# Substitutions in a nanobody designed against a fatty acyl-CoA reductase

The target is a fatty acyl-CoA reductase from the 50 kb inversion clade.

Target sequence, possibly a single domain: MDLGRVQHFLQGTTILIIGATGFLAKVFLEKVLRVQPDIKKLYLLLRASNSDIASQRLQNEVIQTDLFRVLRDKWGKDFDSFISQKVVVVAGDISLENFGLENVNLQNEMLEEIDIIVNFAACTKFHER

Starting nanobody (VHH), numbered sequentially along the chain: DVQLVESGGGLVQPGGSLRLSCAASGRTFSKLIMGWFRQAPGKAREFVVAINRSGGTLDAVSLEGRFTISRDNAKNTVYLQINSLRPEDTAVYYCASISNIISVDDIAVSDVDYWGQGTLVTVSS

The two are predicted to dock like this:
């Protein structure tokens, strides 16, 4: 794999990830953060009733899992600041209009910034496990 | 809906160069990932190169950097510069818009929302 090619494609981009607690979404997130630390921003849409709960889901279901162990070891004491710089958690639901977002300013900010949308909830490919 | 119209195909000699254009009409060109695919006779359609809205590019590893994509958002146009043409580059070249990516290493036909009609490039000695 040519990491330089992937870095060039992702550098400075903002990505919205839908279905962010699914296995494929976690693998994608870990790979992007590992391969392109110069990504501009990653918005993660998580089903939760508010932003505090969405942040707890990020920690418990994504960042603290074994899948992220290598990335945590790489960044060491800087890991939490790296995540907070790159990852924005959004409490919402893909089944609702405007993803159920209550904050109109956040919704507008997302729509203006996003370069790439990756929707694992709409994936039609079968998984082998 | 987005409509994509390719142009610039034709007959070229090995070692030559060619520039393809893709004019897009419809909504939000500047927010799309745009790309080129090709289909040689008797083969599956394959990824060539893509460009995101910020200008970052990704090419297929097997093409050895001979294919360069660029975009002009003011003109809603994407370009493909093909250098050092070889007989195996003979194919119909398709412009594509891409809205979902599951893996950035492997942009596939299934990731494409809209296709152009294609433009034929023939490389013959």
């Amino acid at each position: 794999m040519d990491l330089g090619r992937v870095q060039h494609f992702l550098q400075g981009t903002t990505i919205l990830i839908i279905g962010a607690t699914g296995f494929l979404a976690k693998v994608f997130l870990e790979k992007v953060l590992r391969v392109q630390p110069d990504i501009k921003k990653l918005y993660l849409l998580l089903r939760a009733s508010n932003s505090d709960i969405a942040s707890q889901r990020l920690q418990n279901e994504v960042i603290q899992t074994d899948l992220f162990r290598v990335l945590r070891d790489k960044w060491g004491k800087d890991f939490d600041s790296f995540i907070s710089q790159k990852v924005v958690v959004v409490a919402g639901d893909i089944s609702l209009e405007n993803f159920g977002l209550e904050n109109v300013n956040l919704q507008n900010e997302m729509l203006e910034e996003i370069d790439i949308i990756v929707n694992f909830a709409a994936c039609t490919k079968f998984h082998e496990r | 809906d987005v409509q994509l119209v390719e142009s610039g195909g034709g007959l070229v000699q090995p070692g030559g160069s060619l520039r393809l254009s893709c004019a897009a009409s419809g909504r939000t060109f500047s927010k799309l990932i745009m790309g080129w695919f090709r289909q040689a006779p008797g083969k599956a359609r394959e990824f060539v190169v893509a460009i995101n809205r910020s200008g970052g590019t990704l090419d297929a590893v097997s093409l050895e950097g001979r294919f360069t994509i660029s975009r002009d958002n003011a003109k809603n146009t994407v370009y493909l510069q093909i250098n050092s043409l070889r007989p195996e580059d003979t194919a119909v070249y398709y412009c594509a818009s891409i809205s979902n990516i599951i893996s950035v290493d492997d942009i596939a036909v299934s990731d494409v929302d809209y296709w152009g009609q294609g433009t034929l490039v023939t490389v013959s000695s």

All structures and outcomes here come from computation, and none reflects a measured affinity.

## G56L

The first step places leucine at binder position 56 in CDR2, and predicted binding is essentially unchanged. Glycine only grazes target H8 and F9, whereas leucine rests against target Q11. The nanobody also shifts, gaining backbone hydrogen bonds from CDR3 to target I117 and N119, while binder I101 leaves target F9. The rearrangement brings no net benefit, so G56 stays.

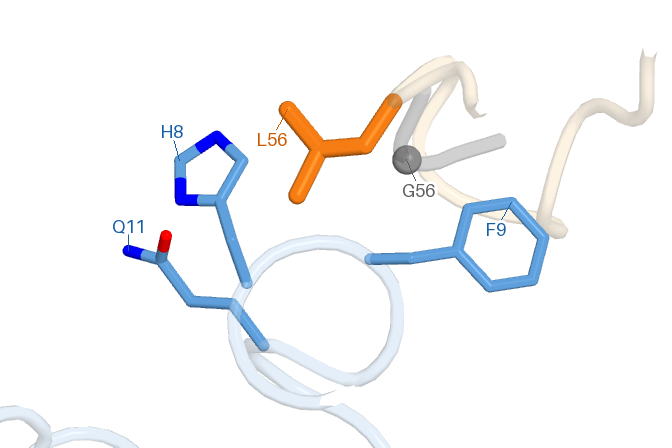
G56L beside target H8, F9 and Q11, with the old side chain in gray, the new one in orange and target residues in blue. The close-ups each come from a single predicted structure, whose polar contacts are dashed; only those that persist from model to model count as bonds in the text.

## L58E

L58E, also in CDR2, has no appreciable effect on predicted stability. Glutamate lies against target R5 and F9, as leucine does, and adds a salt bridge to R5 in a shifted pose. The cost of partly burying a charge may offset that pairing. The starting sequence remains the best design so far.

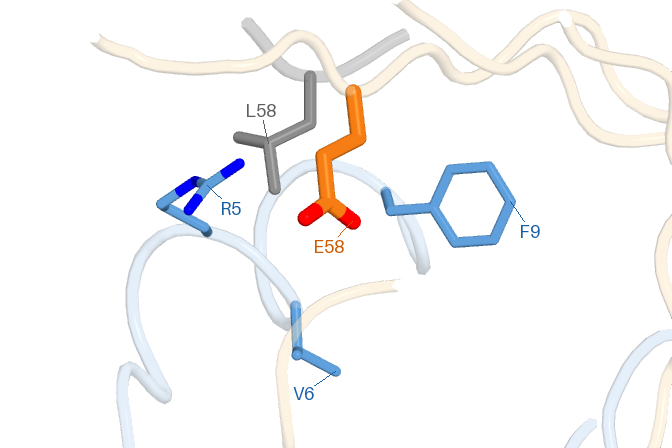
L58E with target R5, V6 and F9.

## I102T

In CDR3, I102T is predicted to stabilize the complex greatly. Neither side chain makes much contact: isoleucine brushes target V118 and C123, and threonine brushes target N119, F120, A122 and K125. The clearer changes lie elsewhere, as binder N52, N100 and I101 settle against target I116, I117 and V118, respectively, and I101 leaves target F9.

A smaller, more polar residue may let CDR3 fit more closely along this target strand, although the contacts of T102 itself do not explain so large a gain. The substitution is carried forward.

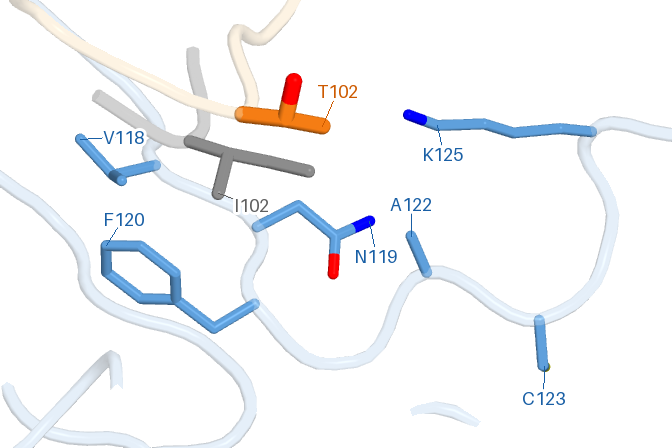
I102T near target V118, N119, F120, A122, C123 and K125.

## I101Y

Predicted binding is much weaker when I101Y is added to the I102T design. This CDR3 isoleucine sits against target I116 and V118, while its backbone hydrogen-bonds to the backbone of target I117 and N119. Tyrosine keeps only the I116 and I117 interactions, and binder V104 also loses contact with target F28. The aromatic ring is probably too bulky for close pairing with the strand, and I101 is retained.

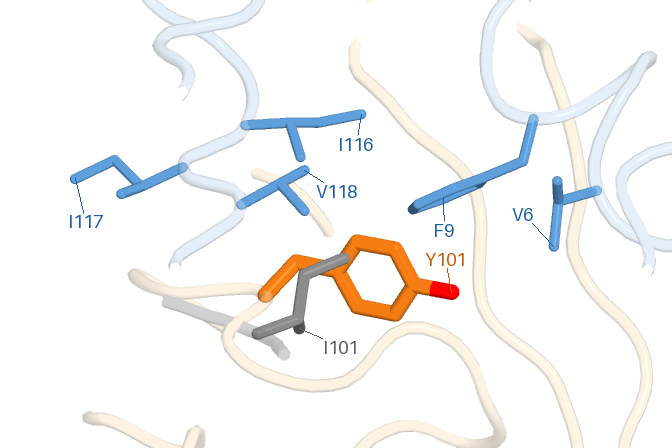
I101Y among target V6, F9, I116, I117 and V118.

## S54K

The CDR2 substitution S54K strengthens predicted binding. Serine scarcely reaches target D115. The longer lysine lies against that residue, forms a salt bridge with it and donates a hydrogen bond to the backbone of target G12. These gains appear to outweigh repulsion from nearby target K40, and S54K/I102T becomes the best design so far.

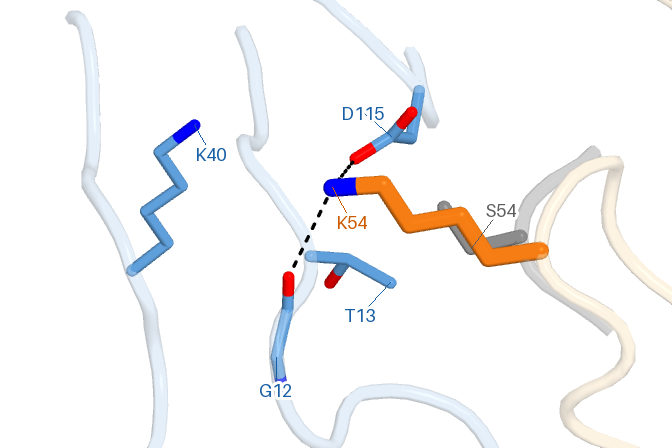
S54K with target G12, T13, K40 and D115.

## V104L

With V104L in CDR3, the complex is predicted to be about as stable as before. Valine already contacts target V6 and F28. Leucine extends across the same hydrophobic patch to target F9 and L10, but binder T57 loses its hydrogen bond to target H8. The patch seems to accept a larger side chain without rewarding it, so V104 stays.

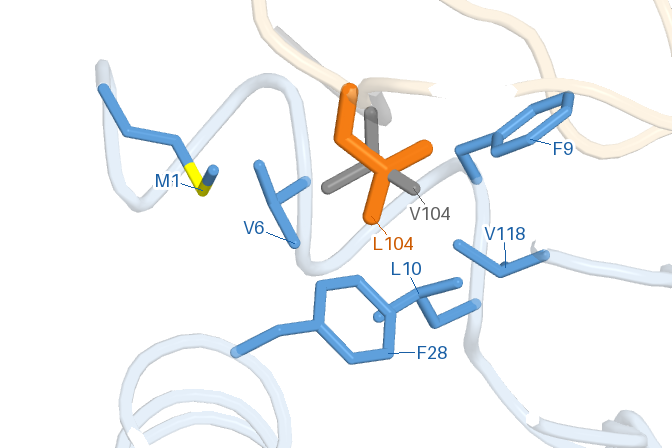
V104L among target M1, V6, F9, L10, F28 and V118.

## S99E

S99E makes little difference to predicted binding and is not kept. At this CDR3 position, serine and glutamate alike make only marginal contact with target I117. The added charge finds no partner, which is consistent with a position at the edge of the interface.

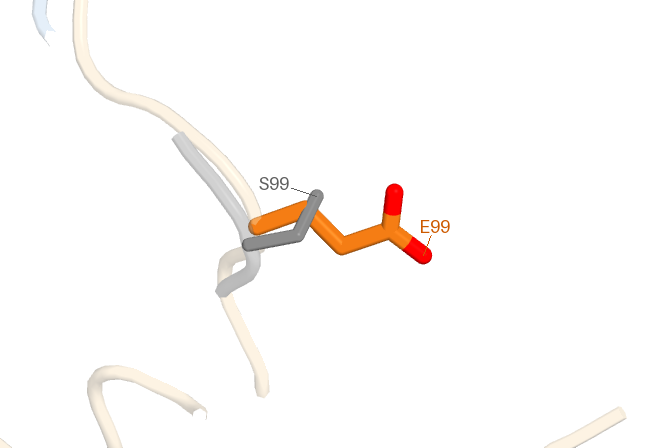
S99E, with no target residue close enough to be drawn.

## K54R

Exchanging binder K54 for arginine leaves predicted stability level. Arginine preserves the salt bridge to target D115 and remains near the like charge of target K40, while trading the hydrogen bond to target G12 for contact with target T13. A long, positive side chain that reaches D115 seems to be what matters. Lysine is retained.

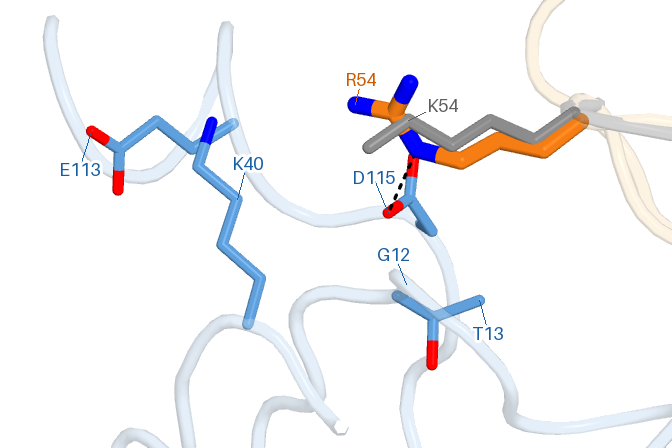
K54R with target G12, T13, K40, E113 and D115.

## N52D

N52D in CDR2 is predicted to destabilize the complex. Asparagine hydrogen-bonds to the backbone of target F9 and rests against target F9 and I116, whereas aspartate keeps only the packing with F9. The pose shifts, and binder R53 and T57 lose hydrogen bonds to target E112 and H8, respectively.

Aspartate is similar in size to asparagine, but its side chain is charged and cannot donate a hydrogen bond, which plausibly explains the loss. N52 stays.

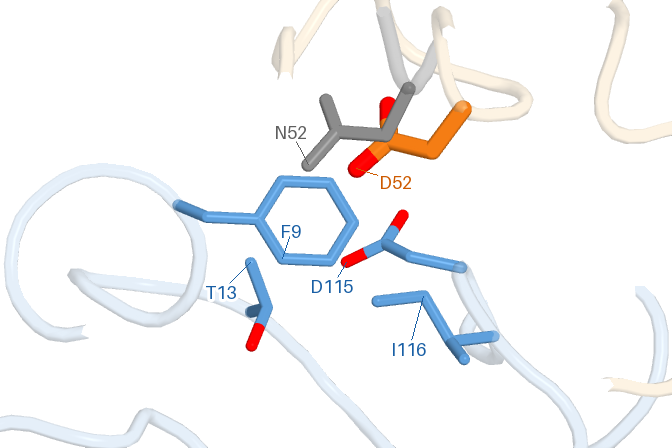
N52D beside target F9, T13, D115 and I116.

## N100Y

Predicted binding holds steady with N100Y in CDR3. Asparagine contacts target I117, and tyrosine spans both I117 and N119 on the same face of the target strand. Covering more of this surface is apparently not enough, and the substitution is set aside.

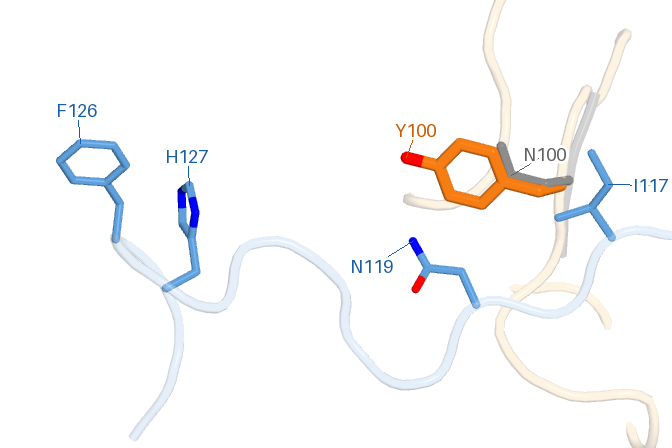
N100Y with target I117, N119, F126 and H127.

## N100I

At the same position, N100I gives stronger predicted binding. Isoleucine keeps the contact with target I117 and adds target N119. Elsewhere, binder K31 gains a salt bridge to target E112, while binder D106 loses one to target R5 and binder I33 leaves target I116.

Tyrosine reaches the same target residues, so these partners alone do not explain the gain. Isoleucine is β-branched and favors an extended backbone, which may suit a segment lying along a strand. S54K/N100I/I102T is now the best design so far.

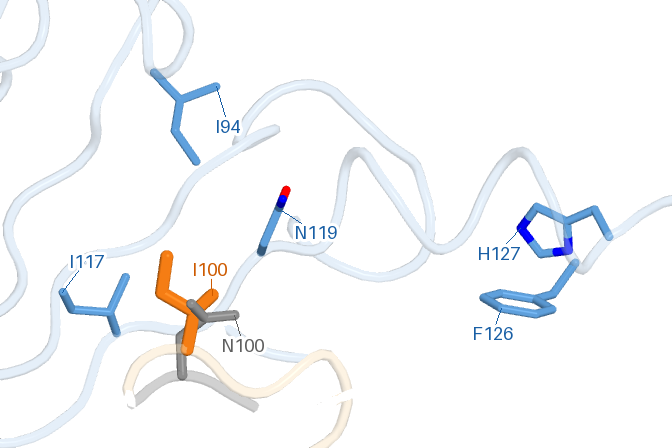
N100I with target I94, I117, N119, F126 and H127.

## D105T

The CDR3 substitution D105T is predicted to be neutral. Threonine gives up the hydrogen bond from aspartate to the backbone of target D2 and leans on target M1 instead, while its own backbone still bonds to target R5. New packing, including binder I33 on target I116 and binder V104 on target V118, may balance the lost bond. D105 remains.

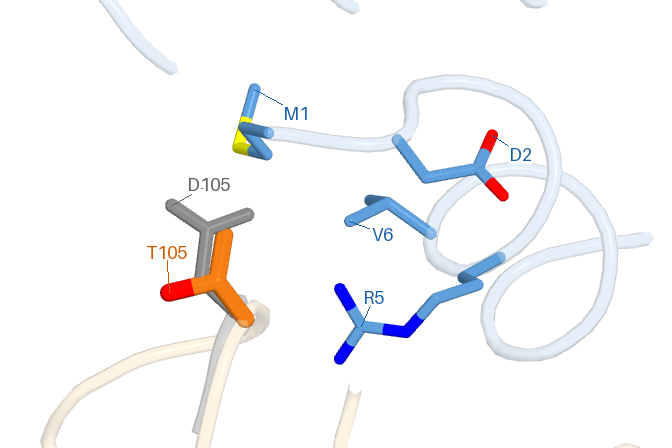
D105T near target M1, D2, R5 and V6.

## D59W

Tryptophan at binder position 59 in CDR2 neither strengthens nor weakens predicted binding appreciably. In the best design so far, D59 hydrogen-bonds to target R5 through its backbone, and that bond survives the substitution. The ring adds contact with R5, perhaps too exposed to contribute much. D59 is kept.

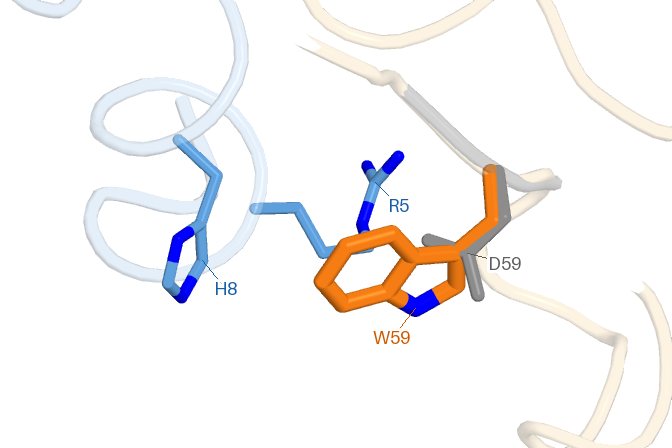
D59W with target R5 and H8.

## N52L

A large destabilization is predicted for N52L. Leucine still lies against target F9 but has no polar group to bond with its backbone. The nanobody shifts: binder R53 loses its hydrogen bond to target E112 and its packing with target D115, and binder K54 loses its bond to target G12. New CDR3 contacts do not compensate. N52 is retained, and its hydrogen bond may help position the neighboring CDR2 residues.

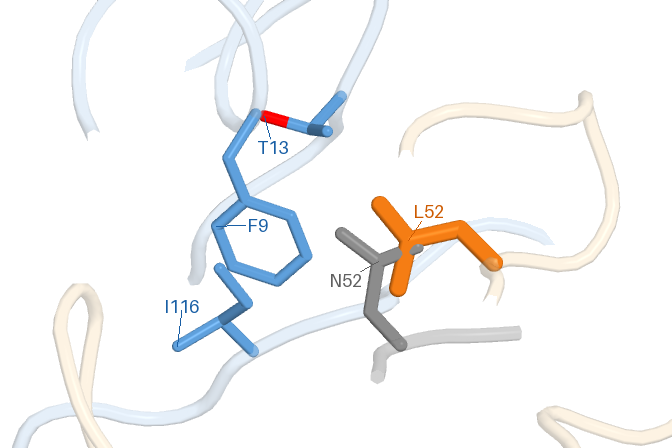
N52L beside target F9, T13 and I116.

## N52H

N52H leaves predicted binding about the same. Histidine preserves the hydrogen bond to the backbone of target F9 and contacts target F9, T13 and I116, although binder K31 loses its salt bridge to target E112. Unlike aspartate and leucine, histidine has a side-chain donor, which supports the inference that this position needs one. The substitution is not carried forward.

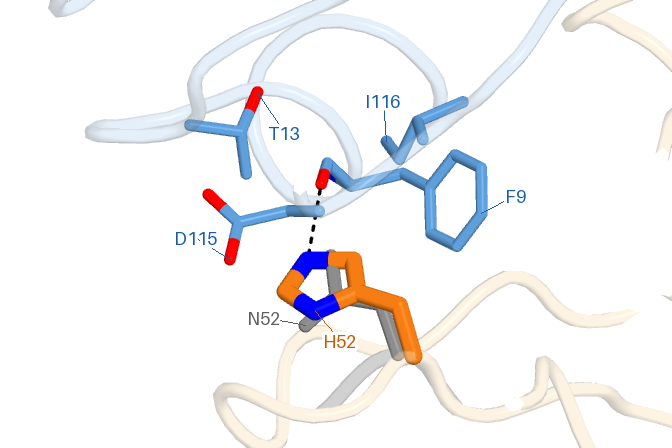
N52H beside target F9, T13, D115 and I116.

## S54K/N100I/I102T

The best design overall carries S54K/N100I/I102T. Its predicted binding is much stronger than that of the starting nanobody, and its interface is modelled with confidence.

Final sequence: DVQLVESGGGLVQPGGSLRLSCAASGRTFSKLIMGWFRQAPGKAREFVVAINRKGGTLDAVSLEGRFTISRDNAKNTVYLQINSLRPEDTAVYYCASISIITSVDDIAVSDVDYWGQGTLVTVSS

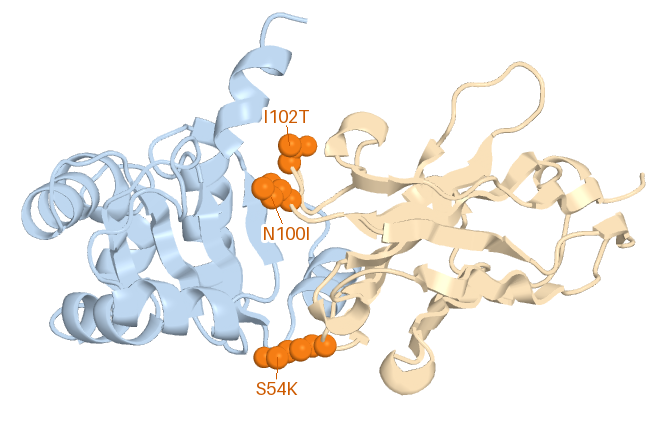
The final complex, with the target in pale blue, the binder in pale orange and the S54K/N100I/I102T side chains as orange spheres.

The predictions favor a CDR3 that pairs its backbone with the target strand from I116 to N119. Isoleucine suits binder positions 100 and 101, and threonine is much preferred to isoleucine at 102. Valine or leucine at binder position 104 covers target V6 and F28.

In CDR2, they favor a hydrogen-bond donor at 52, asparagine or histidine, for the backbone of target F9. Positive side chains pair with target D115: binder R53, which is not varied here, and lysine or arginine at 54. Binder positions 58, 59 and 105 contact target R5 and tolerate the substitutions tried.

The substitutions to avoid are aspartate or leucine at binder position 52 and a bulky tyrosine at 101. Extra contact alone, as with G56L, D59W, N100Y or V104L, brings no predicted advantage.